# Side-chain chemistry at the interface of a minibinder with RecO

The site considered here, on the bacterial DNA repair protein RecO, mixes aliphatic side chains with charged groups of both signs and the exposed backbone of loops. A binder must cover the nonpolar surface while compensating any polar groups that it removes from water.

The target sequence is: MSAKGRFLILRRFRAGDCDLMVKAYSPYGLVKLFVSEGLLPERGFLGYMEPFNLLYAVYNQSGDVLFLKDIIEVDFFSYLCFRDYSAYLWMNSLVSFVERWFVQYDPELFNMLINYLRLNPKNRAVLLIKFKLESLKRLGLYKEDIFDKKLIKIAKIIAEEDKLIKLERLKINIKDILELDTAIDSHLSNSL

The starting design is a helical minibinder of 64 residues: MKLTPEEAAFKFLEYYKSGDKDKIKELAKEMPKELSDNDVAAFALFVKNLNRDAGKELIKILLN

Predicted starting complex, target first:
């Protein structure tokens, strides 16, 4: 029996000679979607199965595997980084974080990820930290005591600021940014 | 040297994969001289995202 769902493509792999396996974030959480003959032009899916694209698709489930049957609609977010390494690295930082740490579906994370993919911020390090802190809140893992006392104030400033313009203007020295990231990473590794 | 954080991230990874420890340290020491703190942090976080072990090594160098 077929079903319909939304799939934000995180990565794709070749699966044999002409097939694709797509790793996506979806209402089923982090899933793999098999795309029979996805590499063949006549299948008609070329360009649709790129990282960052948001699919609305028909699929079947057979055991633990989802099988793509047809595409209803595509948001081509992959176009945002066409011939733009800077945009690619920003967008890849977001989806790689979600792929690594989120197994289960969180609808607020899903919406936040889509919004962040389109930002293309100039203050990328701070905005990436902001995304990670919000993600910790979604996981129920946000605690101020994961940070050294010197960093708690800085973490609170980022975590509590919701205006993009203000986040873009924050100036935080390299040592503090890297220590924040290291603390977040260690906390996730120890908790999950 | 006029590298963006993005170009520096790919170049760091090239040196890291080839095992060129001298070029790794040279690049890590030169980027803070040319980039803002935010851009150096972006450089390091991009490397870590592309290759977790490489990024951890770069962060260790930068924090020293």
């Amino acid at each position: 029996m077929s079903a319909k769902g939304r799939f934000l493509i995180l990565r794709r792999f070749r699966a044999g000679d002409c097939d694709l396996m797509v790793k996506a974030y979806s209402p089923y959480g982090l899933v793999k979607l098999f795309v029979s003959e996805g590499l063949l032009p006549e299948r008609g899916f070329l360009g649709y199965m790129e990282p960052f694209n948001l699919l609305y698709a028909v699929y079947n489930q057979s055991g633990d595997v989802l099988f793509l049957k047809d595409i209803i609609e595509v948001d081509f977010f992959s176009y945002l980084c066409f011939r733009d390494y800077s945009a690619y690295l920003w967008m890849n930082s977001l989806v790689s974080f979600v792929e690594r740490w989120f197994v289960q579906y969180d609808p607020e994370l899903f919406n936040m990820l889509i919004n962040y993919l389109r930002l293309n911020p100039k203050n990328r390090a701070v905005l990436l930290i902001k995304f990670k802190l919000e993600s910790l809140k979604r996981l129920g893992l946000y605690k101020e005591d994961i940070f050294d006392k010197k960093l708690i104030k800085i973490a609170k400033i980022i975590a509590e600021e919701d205006k993009l313009i203000k986040l873009e203007r924050l100036k935080i020295n390299i040592k503090d940014i890297l220590e924040l990231d290291t603390a977040i990473d260690s906390h996730l590794s120890n908790s999950l | 040297m006029k590298l963006t954080p993005e170009e520096a991230a790919f170049k760091f990874l090239e040196y890291y994969k080839s095992g060129d420890k001298d070029k790794i340290k040279e690049l890590a020491k030169e980027m803070p001289k040319e980039l803002s703190d935010n851009d150096v942090a972006a450089f390091a976080l991009f490397v870590k995202n592309l290759n977790r072990d490489a990024g951890k090594e770069l962060i260790k160098i930068l924090l020293n």

All structures and outcomes below are computational predictions, and none has been tested experimentally. Each mutant is compared with the parent sequence, meaning the best design at that point.

## Polar contacts and the end of helix 4

The E6D mutant, altered in binder helix 1, ranks lower than the parent sequence. Binder Glu6 hydrogen-bonds to target Ser86, lies against Ser86 and Leu89, and forms a salt bridge with target Arg124. Aspartate retains only the packing against Ser86. It has the same charge but is a methylene shorter, so reach appears to matter here.

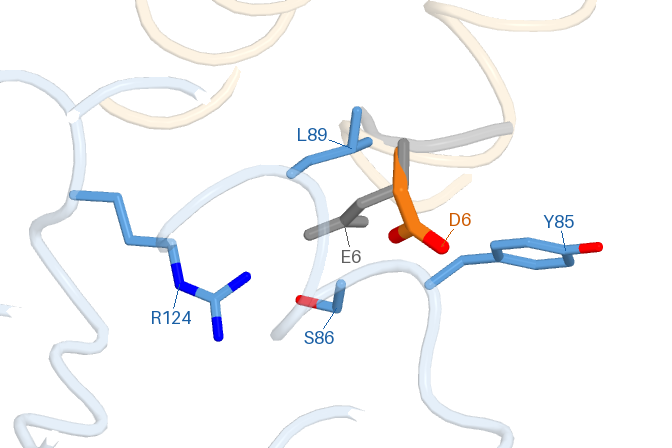
The E6D site, with the old binder side chain in gray, the new one in orange, and target Tyr85, Ser86, Leu89 and Arg124 in blue. Dashes in these pictures mark polar contacts in a single prediction; only those that persist from model to model count as bonds in the text.

With D37N, in helix 3, predicted affinity decreases. Binder Asp37 rests against target Asn173 and Ile174 and hydrogen-bonds to the Ile174 backbone. Asparagine keeps both neighbours but loses the hydrogen bond. A carboxylate is generally a stronger acceptor for a backbone NH than a neutral amide, which may explain why a similar shape is insufficient.

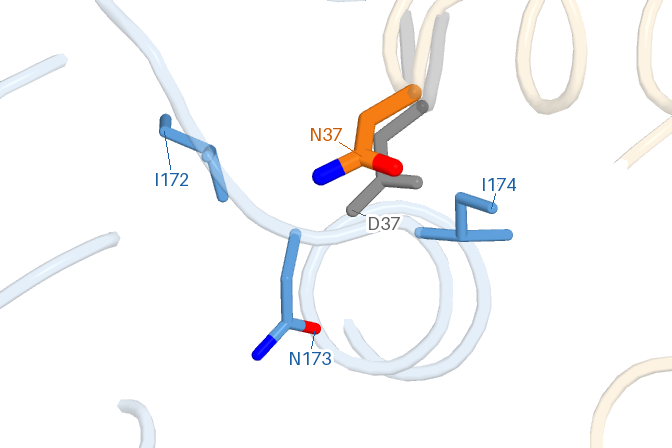
Binder mutation D37N beside target Ile172, Asn173 and Ile174.

L63M, near the end of helix 4, leaves the ranking essentially unchanged. Both leucine and methionine lie against target Lys175, Leu178 and Glu179, suggesting that either hydrophobic chain can cover this patch. The parent sequence keeps Leu63.

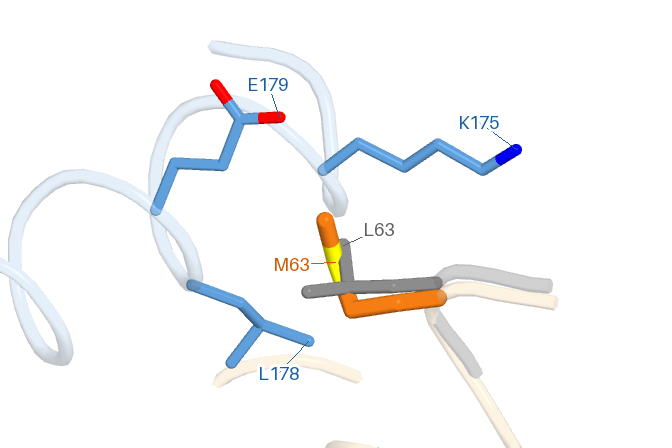
The L63M mutation with target Lys175, Leu178 and Glu179.

The D37K mutant ranks far lower. Lysine still meets target Ile174, but the backbone hydrogen bond and the Asn173 contact are gone, and new packing between binder Ala44 and target Leu178 does not compensate. An ammonium group cannot accept a hydrogen bond, so it is probably ill suited to a place that holds a carboxylate.

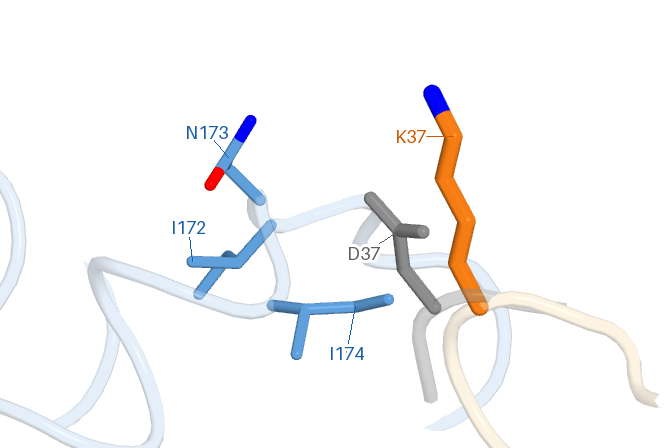
Target Ile172, Asn173 and Ile174 around binder mutation D37K.

D37L causes a large decrease in predicted affinity. Leucine only grazes target Ile174 and reproduces neither the hydrogen bond nor the Asn173 contact of aspartate. Taken with the asparagine and lysine mutants, this suggests that binder position 37 chiefly serves the backbone of Ile174, despite that residue's hydrophobic side chain.

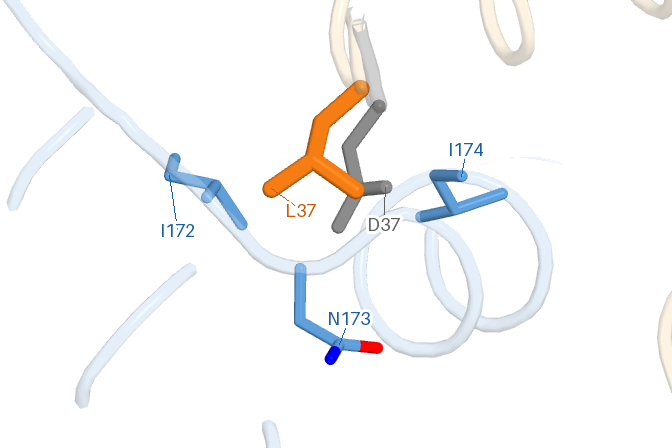
Binder mutation D37L near target Ile172, Asn173 and Ile174.

## Packing around target Leu89, Ala125 and Leu178

On introducing L50H in helix 3, the modelled interface deteriorates sharply. Binder Leu50 sits against target Leu89, whereas histidine makes only glancing contact with target Tyr88 and Asn92. Binder Glu6 gains a contact with target Tyr85, but exchanging a leucine pairing for a loosely placed polar ring probably costs much more.

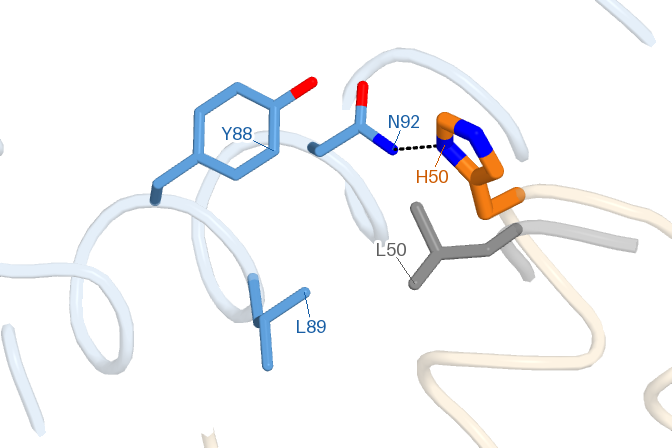
The L50H mutation with target Tyr88, Leu89 and Asn92.

The helix 4 mutant L62K ranks far below the parent sequence. Binder Leu62 helps cover target Leu178, together with binder Ile59 and Leu63. The mutant cannot be placed on the target with confidence, so its contacts are unknown. One plausible cause is the cost of bringing a charge into an aliphatic cluster.

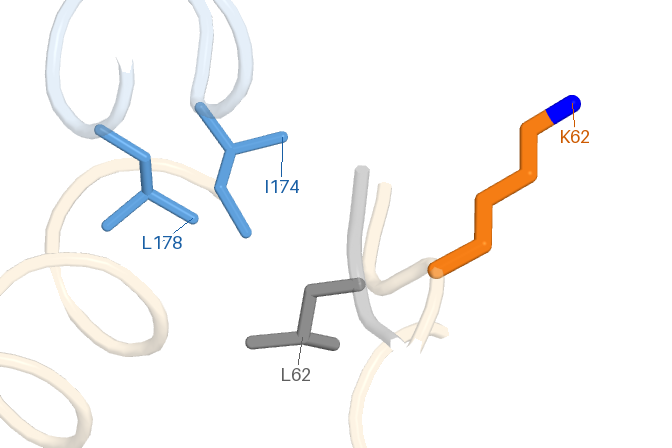
The L62K mutant superimposed on the parent's pose, with target Ile174 and Leu178.

A42D, in helix 3, makes no appreciable difference to predicted affinity. Binder Ala42 scarcely reaches target Ala125. Aspartate hydrogen-bonds to that residue's backbone and both packs and forms a salt bridge with target Arg124, while binder Asn49 gains a backbone hydrogen bond to target Asn92. The cost of desolvating a carboxylate may offset these additions, and the mutation is not carried forward.

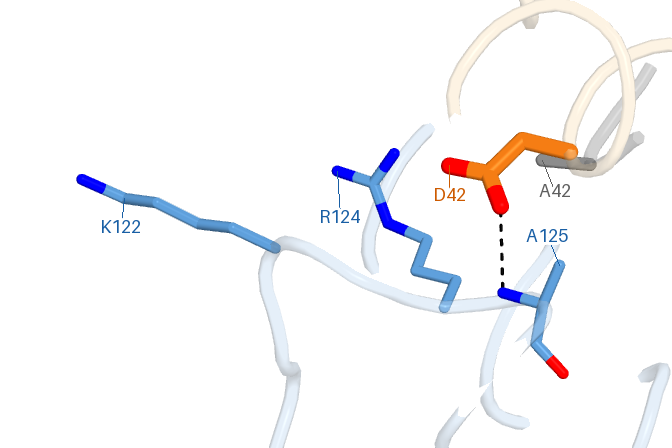
Binder mutation A42D beside target Lys122, Arg124 and Ala125.

Predicted affinity decreases steeply with A41Q, one position earlier. In the parent sequence, the methyl group of binder Ala41 meets target Ile177. No reliable binding arrangement emerges for the mutant, so the idea that glutamine is too large for this space remains an inference.

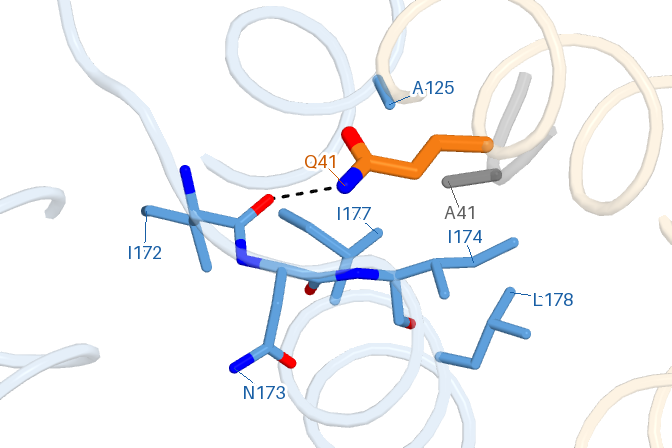
The A41Q site among target residues including Ala125, Ile174, Ile177 and Leu178.

The E6Y mutant ranks much lower. Tyrosine lies against target Tyr85 and Tyr88, giving up the hydrogen bond to Ser86 and the salt bridge to Arg124 that glutamate makes. Binder Phe10 also loses contact with target Leu89, and binder Leu45 with target Ala125. Aromatic packing appears to be a poor substitute for these polar bonds, and the bulky ring may disturb the surrounding fit.

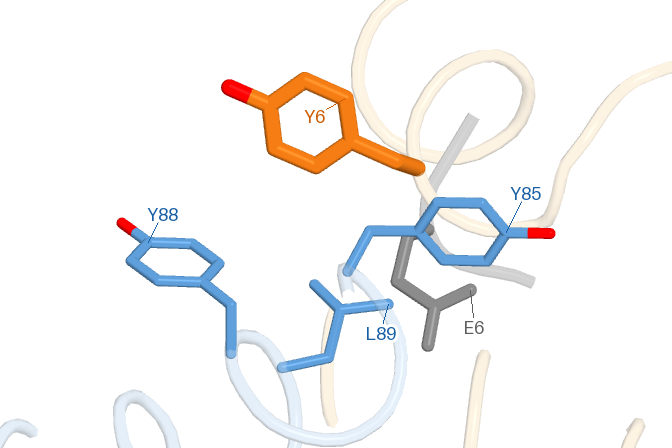
E6Y with the parent binder superimposed on the mutant's pose, showing target Tyr85, Tyr88 and Leu89.

## Along helix 3

With N38L, the modelled interface deteriorates. Binder Asn38 touches and hydrogen-bonds to Asn123 in a target loop, whereas leucine contacts target Ile172 and Ile177. The new hydrophobic packing seems to be worth less than the polar interaction that it replaces.

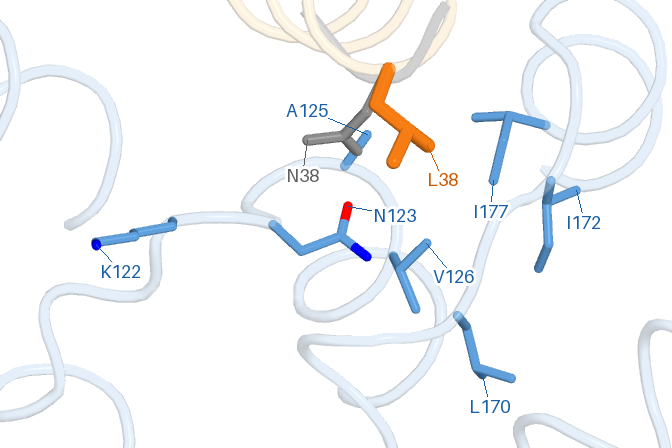
Binder mutation N38L with nearby target residues, including Asn123, Leu170, Ile172 and Ile177.

The V40T mutant ranks higher and becomes the parent sequence. Valine and threonine both rest against target Ile174, so the contacts at this position do not explain the gain. Threonine preserves the branched shape while replacing a methyl with a hydroxyl, which might suit a partly solvated position.

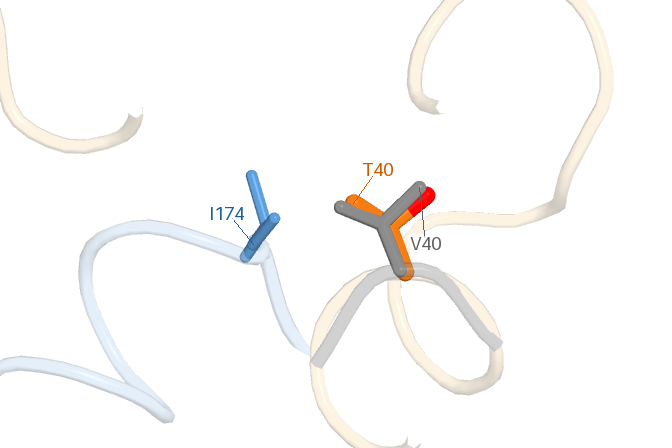
The V40T mutation next to target Ile174.

K48Y, made in the Thr40 background, decreases predicted affinity. Binder Lys48 forms salt bridges with target Asp181 and Asp185, and tyrosine exchanges these for hydrogen bonds to target Arg100 and Asp185. A positive charge probably complements the neighbouring carboxylates better than a neutral hydroxyl does. Lys48 is retained.

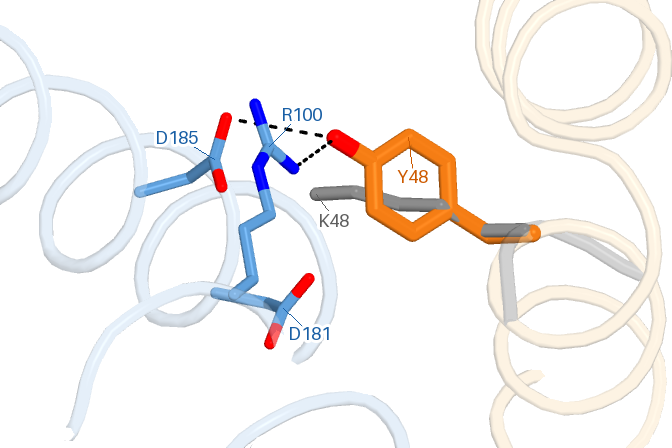
Target Arg100, Asp181 and Asp185 around binder mutation K48Y.

With N49G, the modelled interface improves, and the mutation joins V40T in the parent sequence. Binder Asn49, which hydrogen-bonds to target Ser96 in the starting design, touches and hydrogen-bonds to target Ser93 in the Thr40 background. Glycine instead makes backbone hydrogen bonds to target Asn92 and Ser96. Removing the side chain may let the main chain approach more closely, outweighing the usual cost of glycine in a helix.

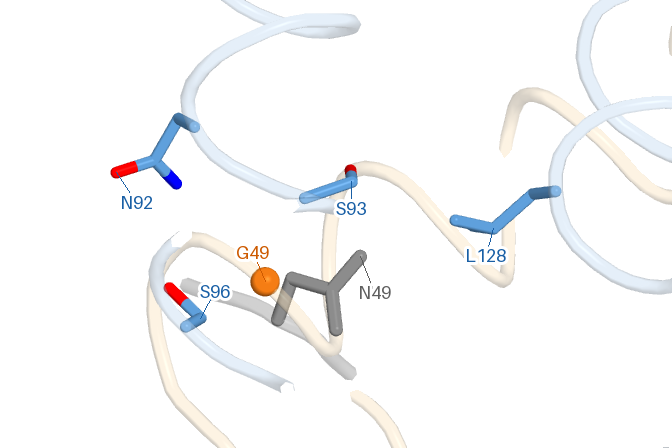
The N49G site with target Asn92, Ser93, Ser96 and Leu128.

## Helices 1 and 3 against the target's helices and loops

The A41V mutant ranks far lower than this parent sequence. Where alanine contacts target Ile177, valine also meets Ala125 and Ile174, and the binder shifts on the target. Binder Pro5 picks up target Tyr85 and Leu89, and binder Asn38 bonds to the backbone of target Lys122. Binder Glu6, however, loses its hydrogen bond to target Ser86 and its packing against Ser86 and Leu89. Since polar glutamine and nonpolar valine both fare badly at position 41, size is the likely constraint.

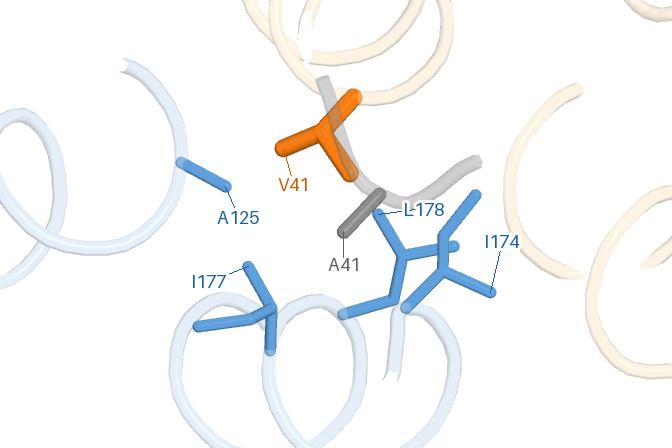
Binder mutation A41V among target Ala125, Ile174, Ile177 and Leu178.

Predicted affinity holds about level with F10V in helix 1. Binder Phe10 spans target Tyr85 and Leu89, while the smaller valine reaches only Tyr85. The lost contact may be dispensable because other binder residues, including Phe46 and Leu50, also cover target Leu89. The parent sequence keeps Phe10.

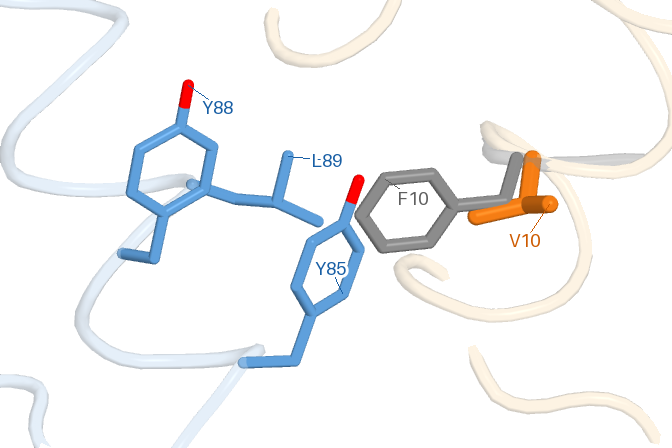
The F10V mutation with target Tyr85, Tyr88 and Leu89.

The helix 3 mutant N38E ranks about the same as the parent sequence and is not adopted. In this background, binder Asn38 hydrogen-bonds to target Asn123 and to the backbone of Leu170 and Ile172, whereas glutamate simply lies against Asn123. Elsewhere, binder Arg52 gains a hydrogen bond to target Ser189, and binder Gly49 loses its bond to target Ser96. These contacts do not readily explain the neutral outcome, although comparison with N38L in an earlier background hints that polarity matters more than any particular bond.

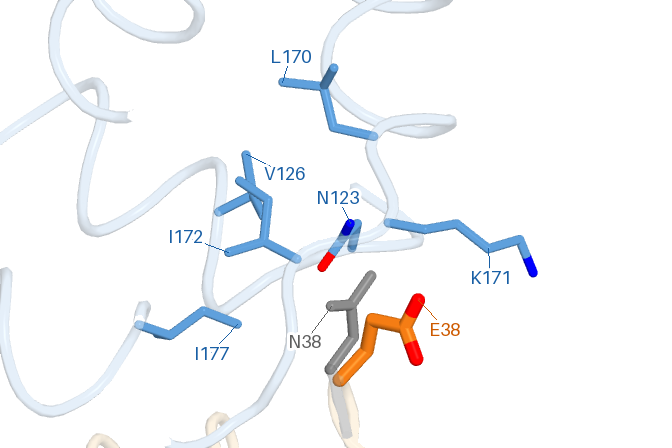
Binder mutation N38E near target residues including Asn123, Leu170, Lys171 and Ile172.

## The interface as a whole

The best design carries V40T and N49G, ranks far higher than the starting design, and has a confidently predicted interface.

Its sequence is: MKLTPEEAAFKFLEYYKSGDKDKIKELAKEMPKELSDNDTAAFALFVKGLNRDAGKELIKILLN

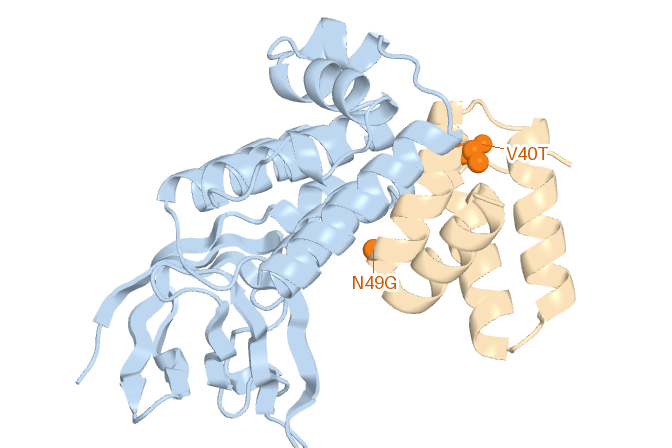
The final complex, with the target in pale blue, the binder in pale orange, and the changes V40T and N49G marked by orange spheres.

The predictions favor a binder that covers the target's exposed leucines with hydrophobic side chains. Binder Phe46 and Leu50 meet target Leu89, binder Leu45 meets target Ala125 and Leu128, and binder Ile59, Leu62 and Leu63 gather around target Leu178. Histidine at binder position 50 and lysine at 62 are strongly disfavored, whereas valine at 10 and methionine at 63 are tolerated. The roles of positions 45, 46 and 59 rest on modelled contacts alone.

Around this packing, the preferred charged residues are glutamate at binder position 6, long enough to reach target Ser86 and Arg124; aspartate at 37, for the backbone of target Ile174; and lysine at 48, opposite target Asp181 and Asp185. Position 38 appears to suit a polar residue, and threonine is favored over valine at 40.

Where helix 3 seems to approach the target closely, the predictions favor small residues, with alanine at 41 and glycine at 49. They argue against adding bulk at 41, shortening the acid at 6, or trading the charged anchors for neutral side chains, even when the replacement makes new contacts of its own.